Design review of a minibinder against a Frankiaceae secreted protein

A tyrosine on one of the target's helices stands out at this site, because the binder's opening loop, its strands and its second helix all converge on it. The target is a secreted protein or lipoprotein from Frankiaceae, and the binder is an 88-residue miniprotein. All structures and binding outcomes here are computed, not measured.

Target sequence: MRLASAGVLITAVLTLAAGCDSGDGSQPAPTPSAANASAQPPASVSPTPTSPADVARRDAVAAYLGMWKAYAQASHTSDWQAPYLSQYAAGDALQVITGNLYADHYNGLVARGEPVNNPRVTSVASEKEPKSVMIEDCGDDRNWLQYRTDGSLLNSTPGASHRIVAEVRLHTDGKWRVTKYGIDSAGTCQ

Starting binder sequence: MEKPEIKKFRIRMERSNGEPVEFELPIPEDLLRRIAAAEDPERRAELLRLAYNAAKKVFGGDPGLYEDAFENAGEIAEDVVRRYRESL

Predicted structure:
């Protein structure tokens, strides 16, 4: 069963509404909630993940988020040939992204902003020698909007969140890349 | 900037269940030139897969049919390149 190679991937680019650069949240403000009078051991010394599966989860999520950031960057000029896309995507995922970017380029469309993603890992295979990670996400495109050459907004409908399922794989060069993803219809998550 | 001309290729293949199918694949000529210029068969297949995805978004089509073609992109790319070069 082919998992939404291309036919499901339409809506992520058809974002809506505000052309604001609000997704440019500068670096996230650190939010220390430390209690200065804590009697507990220093929790901040907890080591980073110690198992191969924990490392894979973290690295796969980083690659997944990197893909959306790279896609958003390429979308600002609809640069379907941007070489940095292959750092984070491969296989079907890369083909869908570059095909979407080519179609936008063909139609004279560019984007502004970037999506907001909140992924979580749903599985790792295998736990002892991780090679693939499955991710579920609720992608929010409200601040990732497309514009025509005359500067008008392509779609004035407010943006919506979409459920995303993705496969991230470890490649022979030691890098994790998203190899497949599918996007459900608008409004499929909070 | 001038939109590229669309070249159309009639593709004949078998679905995964063995049924023969024939469909028309529209390819913008600037992308077709890149497919033909790529010397590596794997790169040609990648560019043809890009053309499949773009065609679905720009022109519509049967998603199931394009998925089968996507799996056969290497063979289709070689056929498309040969036919394009012969048309020049």
């Amino acid at each position: 069963m082919r998992l939404a190679s291309a036919g499901v991937l339409i809506t992520a680019v058809l974002t809506l509404a505000a052309g604001c650069d609000s997704g440019d949240g500068s670096q996230p403000a650190p939010t220390p909630s430390a209690a200065n009078a804590s009697a507990q051991p220093p929790a901040s010394v907890s080591p980073t993940p110690t198992s191969p599966a924990d490392v894979a989860r973290r690295d796969a999520v980083a690659a997944y988020l990197g893909m959306w950031k790279a896609y958003a960057q390429a979308s600002h000029t609809s640069d379907w040939q941007a070489p940095y896309l292959s750092q984070y995507a491969a296989g079907d995922a890369l083909q869908v992204i570059t095909g979407n970017l080519y179609a936008d380029h063909y139609n004279g469309l560019v984007a502004r902003g970037e999506p907001v993603n909140n992924p979580r890992v749903t599985s790792v295979a295998s736990e002892k020698e991780p090679k693939s990670v499955m991710i579920e996400d609720c992608g929010d495109d409200r601040n990732w909007l497309q514009y025509r050459t005359d500067g008008s907004l392509l779609n004035s409908t407010p943006g919506a969140s979409h459920r995303i399922v993705a496969e991230v794989r470890l490649h022979t060069d030691g890098k994790w890349r998203v190899t497949k993803y599918g996007i459900d219809s608008a409004g499929t998550c909070q | 900037m001038e939109k590229p001309e669309i070249k159309k290729f009639r593709i004949r293949m078998e679905r995964s269940n063995g049924e023969p199918v024939e469909f028309e694949l529209p390819i913008p000529e600037d992308l077709l030139r890149r497919i033909a210029a790529a010397e590596d068969p794997e790169r040609r297949a990648e560019l043809l897969r890009l053309a499949y995805n773009a065609a679905k978004k720009v022109f519509g089509g049967d998603p199931g049919l394009y998925e089968d073609a996507f799996e056969n992109a290497g063979e289709i790319a070689e056929d498309v390149v040969r036919r394009y070069r012969e048309s020049l």

That tyrosine is Y106, and in the starting design it meets binder residues K3, P4, I6, P28 and V58. The binder's second helix runs along the target's helical surface from Q95 to Y106, while its first helix reaches target Y102 and the loop bearing W80 and Q81. Every substitution is made in the binder. Each mutant is compared with the reference, meaning the best design so far, which at first is the starting design.

1. V58M replaces a valine in the second helix that rests against target A103 and Y106. The result is a large predicted gain, and the mutant becomes the reference. Methionine keeps both partners and also reaches target Y102, while binder P28 loses touch with Y106 and binder L50 with Y102. A longer nonpolar side chain probably fills the space beside A103 and Y106 better, and methionine also suits a helix better than the β-branched valine.

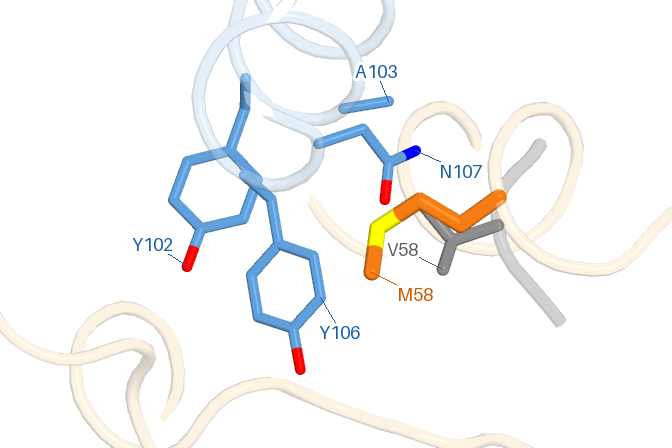
V58M is shown with the old side chain in gray, the new one in orange, and target Y102, A103, Y106 and N107 in blue. Only one of the repeated predictions is pictured each time, with dashes for its possible hydrogen bonds; a bond that most other predictions lack is treated as absent in the text.

2. F70L removes an aromatic ring in the third helix that only grazes target D92. Predicted affinity is about the same, so the reference stays. Leucine makes no lasting contact with the target, and the binder sits somewhat differently. The ring appears to contribute little from the edge of the site.

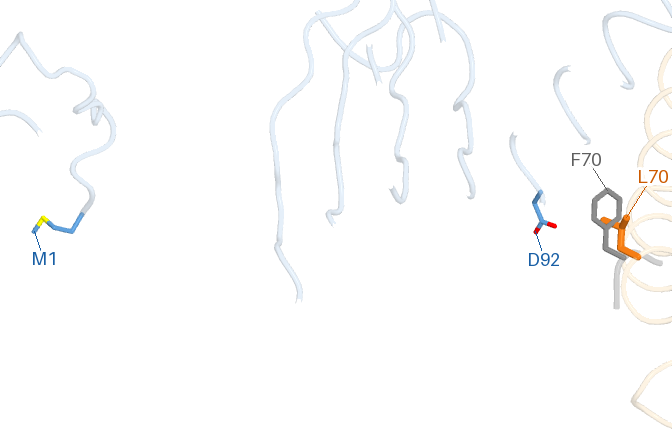
F70L is shown with target M1 and D92.

3. L50I changes a second-helix leucine that lies against target W80, T98 and G99. This substitution is expected to enhance affinity and is carried forward. Isoleucine keeps T98, picks up Q95 and gives up W80 and G99. Since the two side chains are equal in size and both nonpolar, shape is the likely cause: branching nearer the backbone may fit this stretch of the target helix more snugly.

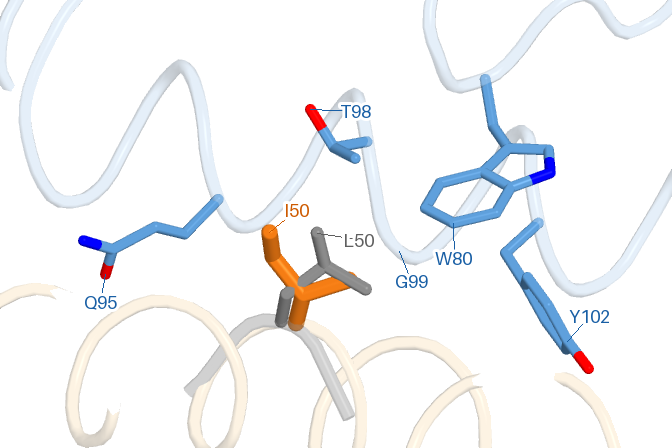
L50I is shown with target W80, Q95, T98, G99 and Y102.

4. R34M replaces a first-helix arginine that leans on target W80 and forms a hydrogen bond with Q81. No appreciable change in binding is predicted, and arginine is retained. Methionine still covers W80 but lacks the hydrogen bond. This suggests that the bond to Q81 adds little, or that a more hydrophobic contact with the tryptophan makes up for it.

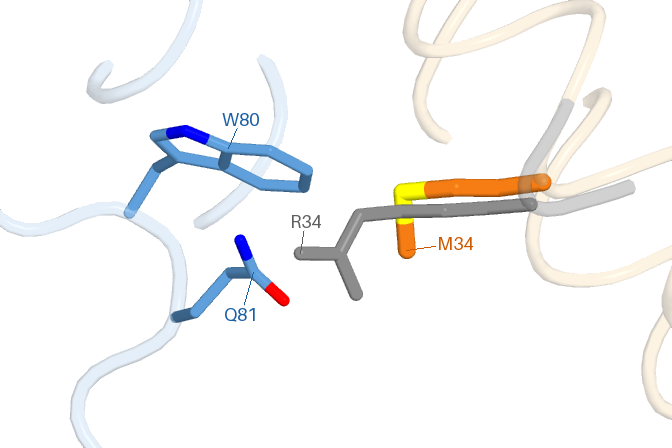
R34M is shown with target W80 and Q81.

5. Y52L and N53A alter neighbors in the second helix. Y52 has no persistent target partner, whereas N53 touches target V96 and donates a hydrogen bond to the backbone of Q95. Together they are predicted to stabilize the complex, and both enter the reference. L52 also stays off the target, while A53 sits against V96 and G99. Elsewhere, the backbone of binder P4 gains a hydrogen bond to target Y106, binder F70 meets V96, and binder M58 loses Y102. A small alanine may let the helices settle together well enough to outweigh the lost bond to Q95, but neither substitution is tested alone, so the credit cannot be divided.

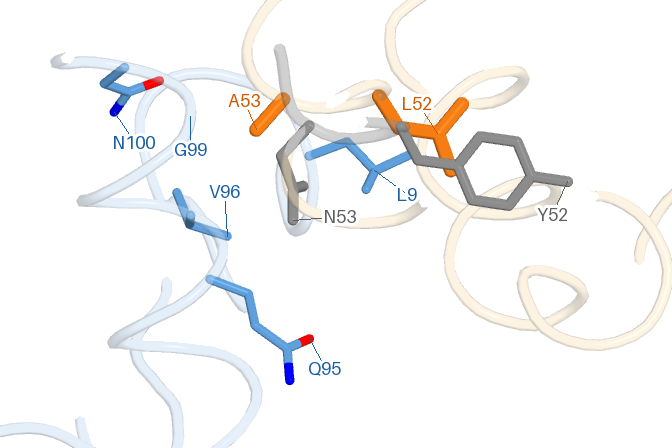
Y52L and N53A are shown with target L9, Q95, V96, G99 and N100.

6. E46N exchanges a second-helix glutamate that touches target Q95 for a shorter, neutral amide. The mutant is expected to bind about as well as the reference and is not adopted. Asparagine keeps the contact and adds a hydrogen bond to Q95. Such a bond may bring little net benefit because both amides can also bond to water.

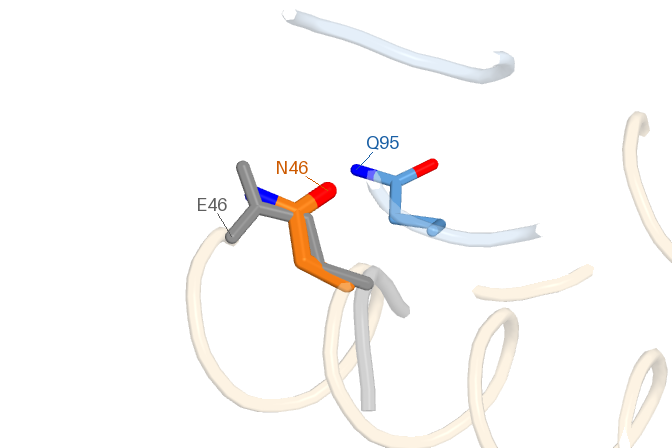
E46N is shown with target Q95.

7. M58D puts a short, acidic side chain where methionine meets target A103 and Y106. The mutant is expected to be a weaker binder, and methionine stays. Aspartate finds no stable partner, and the binder changes position on the target. Its neighbor K57 also loses target N100 and A103, along with its salt bridge to D104. The likely reason is that a carboxylate is costly to bury against a nonpolar patch, and the nearby D104 may repel it as well.

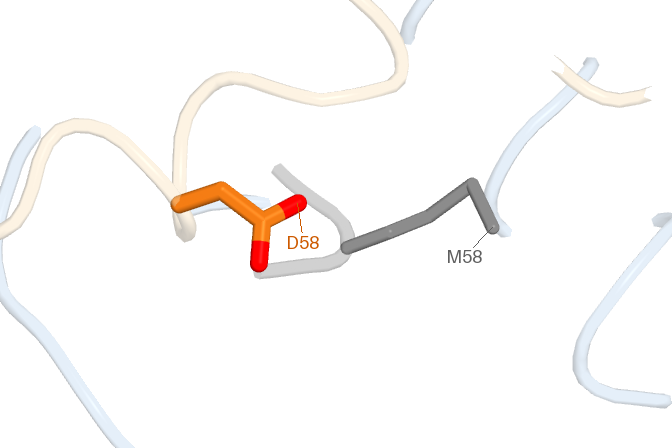
M58D is shown with the reference binder overlaid on the mutant's pose, with no target residue near enough to draw.

8. K3E and A54M combine a charge reversal in the opening loop with a larger side chain in the second helix. K3 lies along target Y106 and hydrogen-bonds to its backbone, and A54 faces target G99. The pair is expected to reduce affinity, so neither is kept. E3 no longer holds the target, while M54 spreads across G99, Y102 and A103. The first helix also loosens, as binder D30 loses its packing against Y102, L31 its contact with W80, and R34 its hydrogen bond to Q81. The missing lysine contacts, a wedging effect of methionine, or both could be responsible.

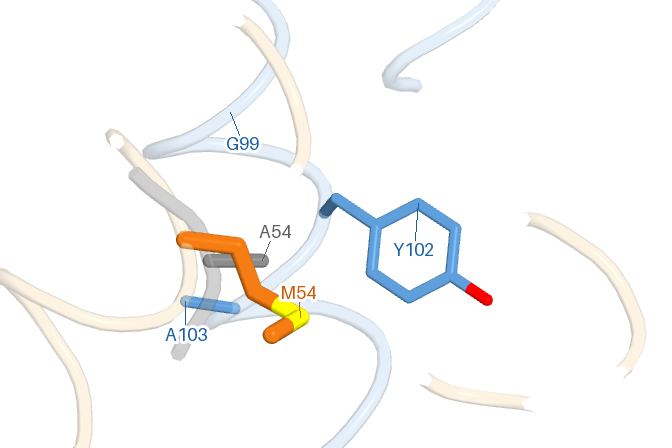
A54M is shown with target G99, Y102 and A103.

9. M58F brings an aromatic ring to the position where methionine touches target A103 and Y106. This gives a predicted loss, leaving the reference unchanged. Phenylalanine contacts target Y102, A103 and N107 but not Y106. That tyrosine also loses its hydrogen bond to the backbone of binder P4 and its contact with binder I6. The broad, rigid ring probably cannot fit without disturbing the residues gathered around Y106, so hydrophobicity alone seems insufficient here.

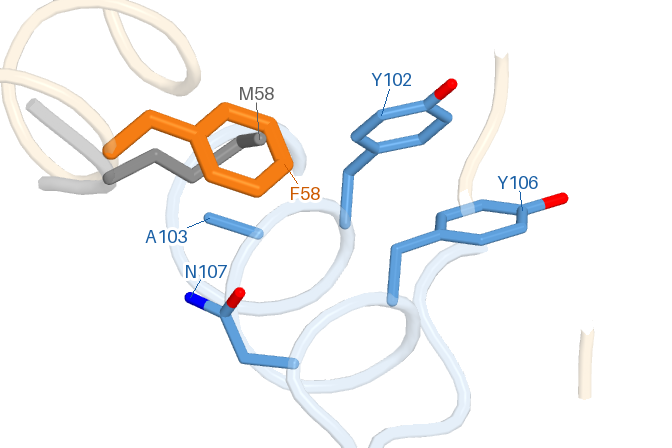
M58F is shown with target Y102, A103, Y106 and N107.

10. R49K swaps one positive side chain for another in the second helix, where arginine rests on target Q95. Computed binding is essentially unchanged, and the reference keeps arginine. Lysine preserves the Q95 contact and forms a salt bridge with target D92. The attraction may be offset by the cost of shedding water and fixing a flexible side chain in place.

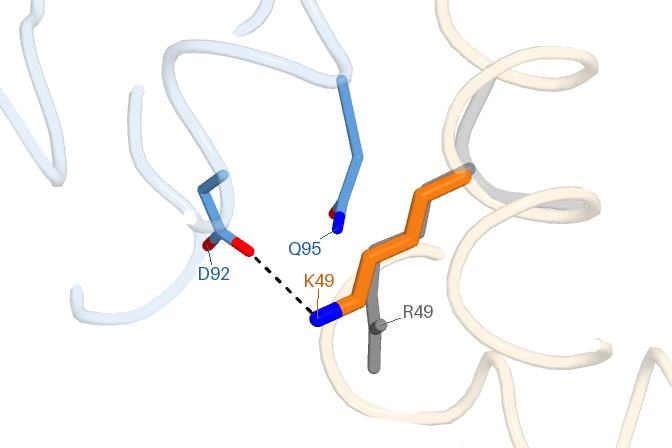
R49K is shown with target D92 and Q95.

11. Y66F removes the hydroxyl from a third-helix tyrosine that has no regular contact with the target. The substitution is predicted to be neutral and is left out. Phenylalanine does not engage the target either, which is consistent with the hydroxyl having no role at the interface.

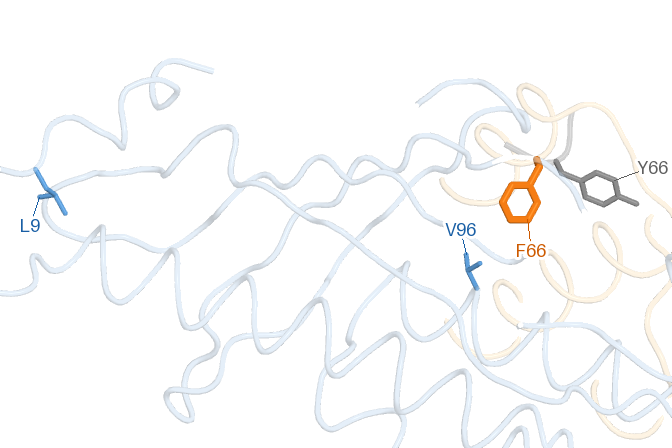
Y66F is shown with target L9 and V96.

12. K56D reverses the charge of a second-helix lysine that touches L9 in a target loop. Expected affinity hardly moves, and lysine remains. Aspartate leaves L9 and only brushes target T11. The contact with this loop therefore seems dispensable.

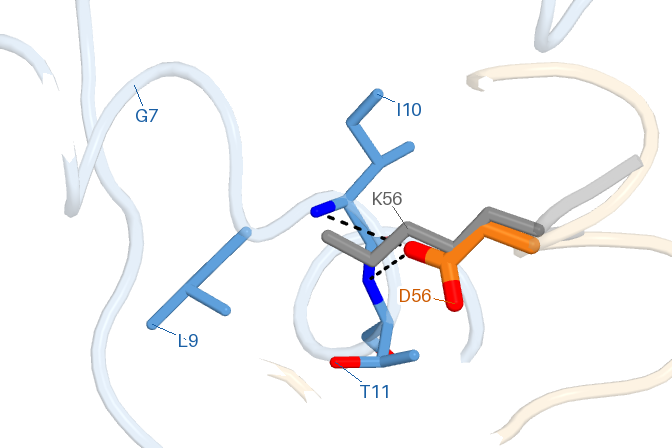
K56D is shown with target G7, L9, I10 and T11.

13. F70N places a small polar residue in the third helix, where phenylalanine now lies against target D92 and V96. The complex is predicted to be about as stable as before, so the reference stands. Asparagine makes no sustained target contact, while binder E46 loses Q95 and binder A53 loses V96. The contacts do not explain why these losses cost so little, although the result agrees with F70L in suggesting that the ring is optional.

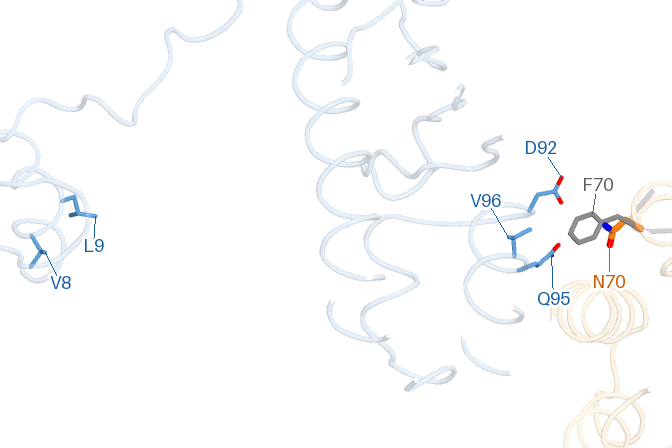
F70N is shown with target V8, L9, D92, Q95 and V96.

14. L88R changes the binder's last residue, a loop leucine that does not engage the target. Neither a gain nor a loss is predicted, and the substitution is not carried forward. Arginine is likewise out of contact, presumably too far from the site for its charge to matter.

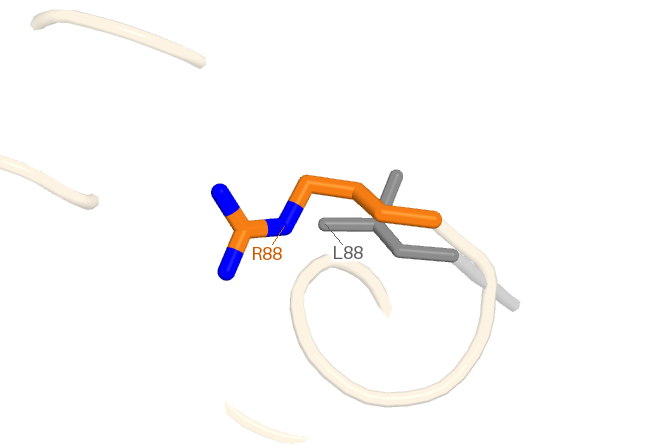
L88R is shown with no target residue close enough to draw.

15. A54T adds a hydroxyl and a methyl group to the second-helix alanine that faces target G99. It is predicted to destabilize the complex severely, and alanine is retained. No reliable binding arrangement emerges, so the new contacts cannot be described. One plausible reading is that alanine sits very close to the target backbone at this glycine, leaving no room for a branch. Threonine also favors helices less and, unlike the methionine in mutant 8, cannot bend its bulk aside.

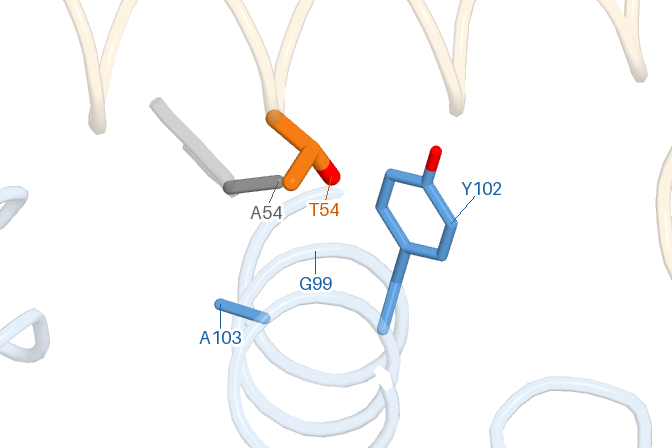
A54T is shown with target G99, Y102 and A103.

16. M58L substitutes leucine for the methionine lying against target A103 and Y106. The two designs are expected to be comparable binders, and methionine stays in the reference. Leucine holds the same partners, though the binder settles in a different orientation. Taken with valine, aspartate and phenylalanine, this suggests that the position suits a medium-sized aliphatic side chain that reaches farther than valine.

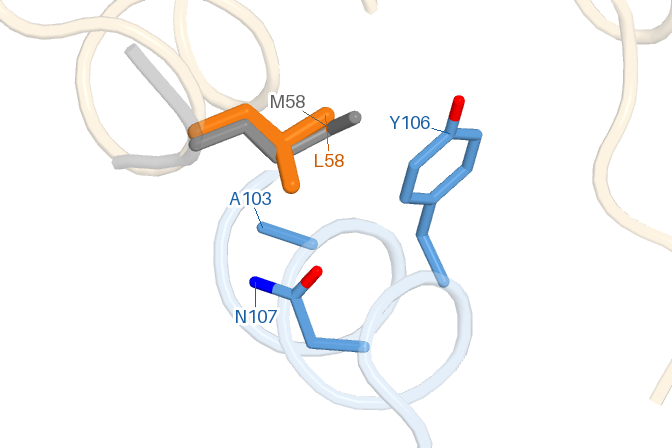
M58L is shown with target A103, Y106 and N107.

The best design overall is mutant 5, which carries V58M, L50I, Y52L and N53A. It is expected to be a much stronger binder than the starting design, and its interface is modelled with confidence.

Final binder sequence: MEKPEIKKFRIRMERSNGEPVEFELPIPEDLLRRIAAAEDPERRAELLRIALAAAKKMFGGDPGLYEDAFENAGEIAEDVVRRYRESL

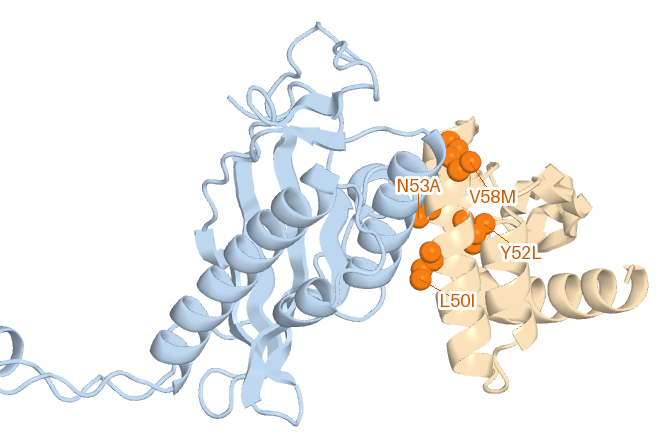
The whole final complex is shown with the target in pale blue, the binder in pale orange, and the side chains that differ from the start as orange spheres.

The predictions favor a binder whose second helix fits closely along the target from Q95 to Y106. At binder position 58 they favor methionine or leucine against target A103 and Y106, and at position 50 isoleucine over leucine against Q95 and T98. Opposite target G99 they favor small residues: alanine at 54, and probably at 53, where the benefit is seen only together with Y52L.

Around this core, the best model surrounds target Y106 with binder K3, P4, I6 and P28, covers target Y102 and W80 with the first helix, and pairs binder K57 with target D104. These contacts are mostly untested individually, but several disappear in mutants predicted to bind more weakly, so they seem worth preserving.

Binder positions 34, 46, 49, 56, 66, 70 and 88 tolerate the substitutions tried, and added polar bonds to target Q95 or D92 bring no predicted advantage. The predictions argue against valine, an acid or an aromatic ring at 58, against threonine at 54, and against combining a bulky residue at 54 with an acid at 3.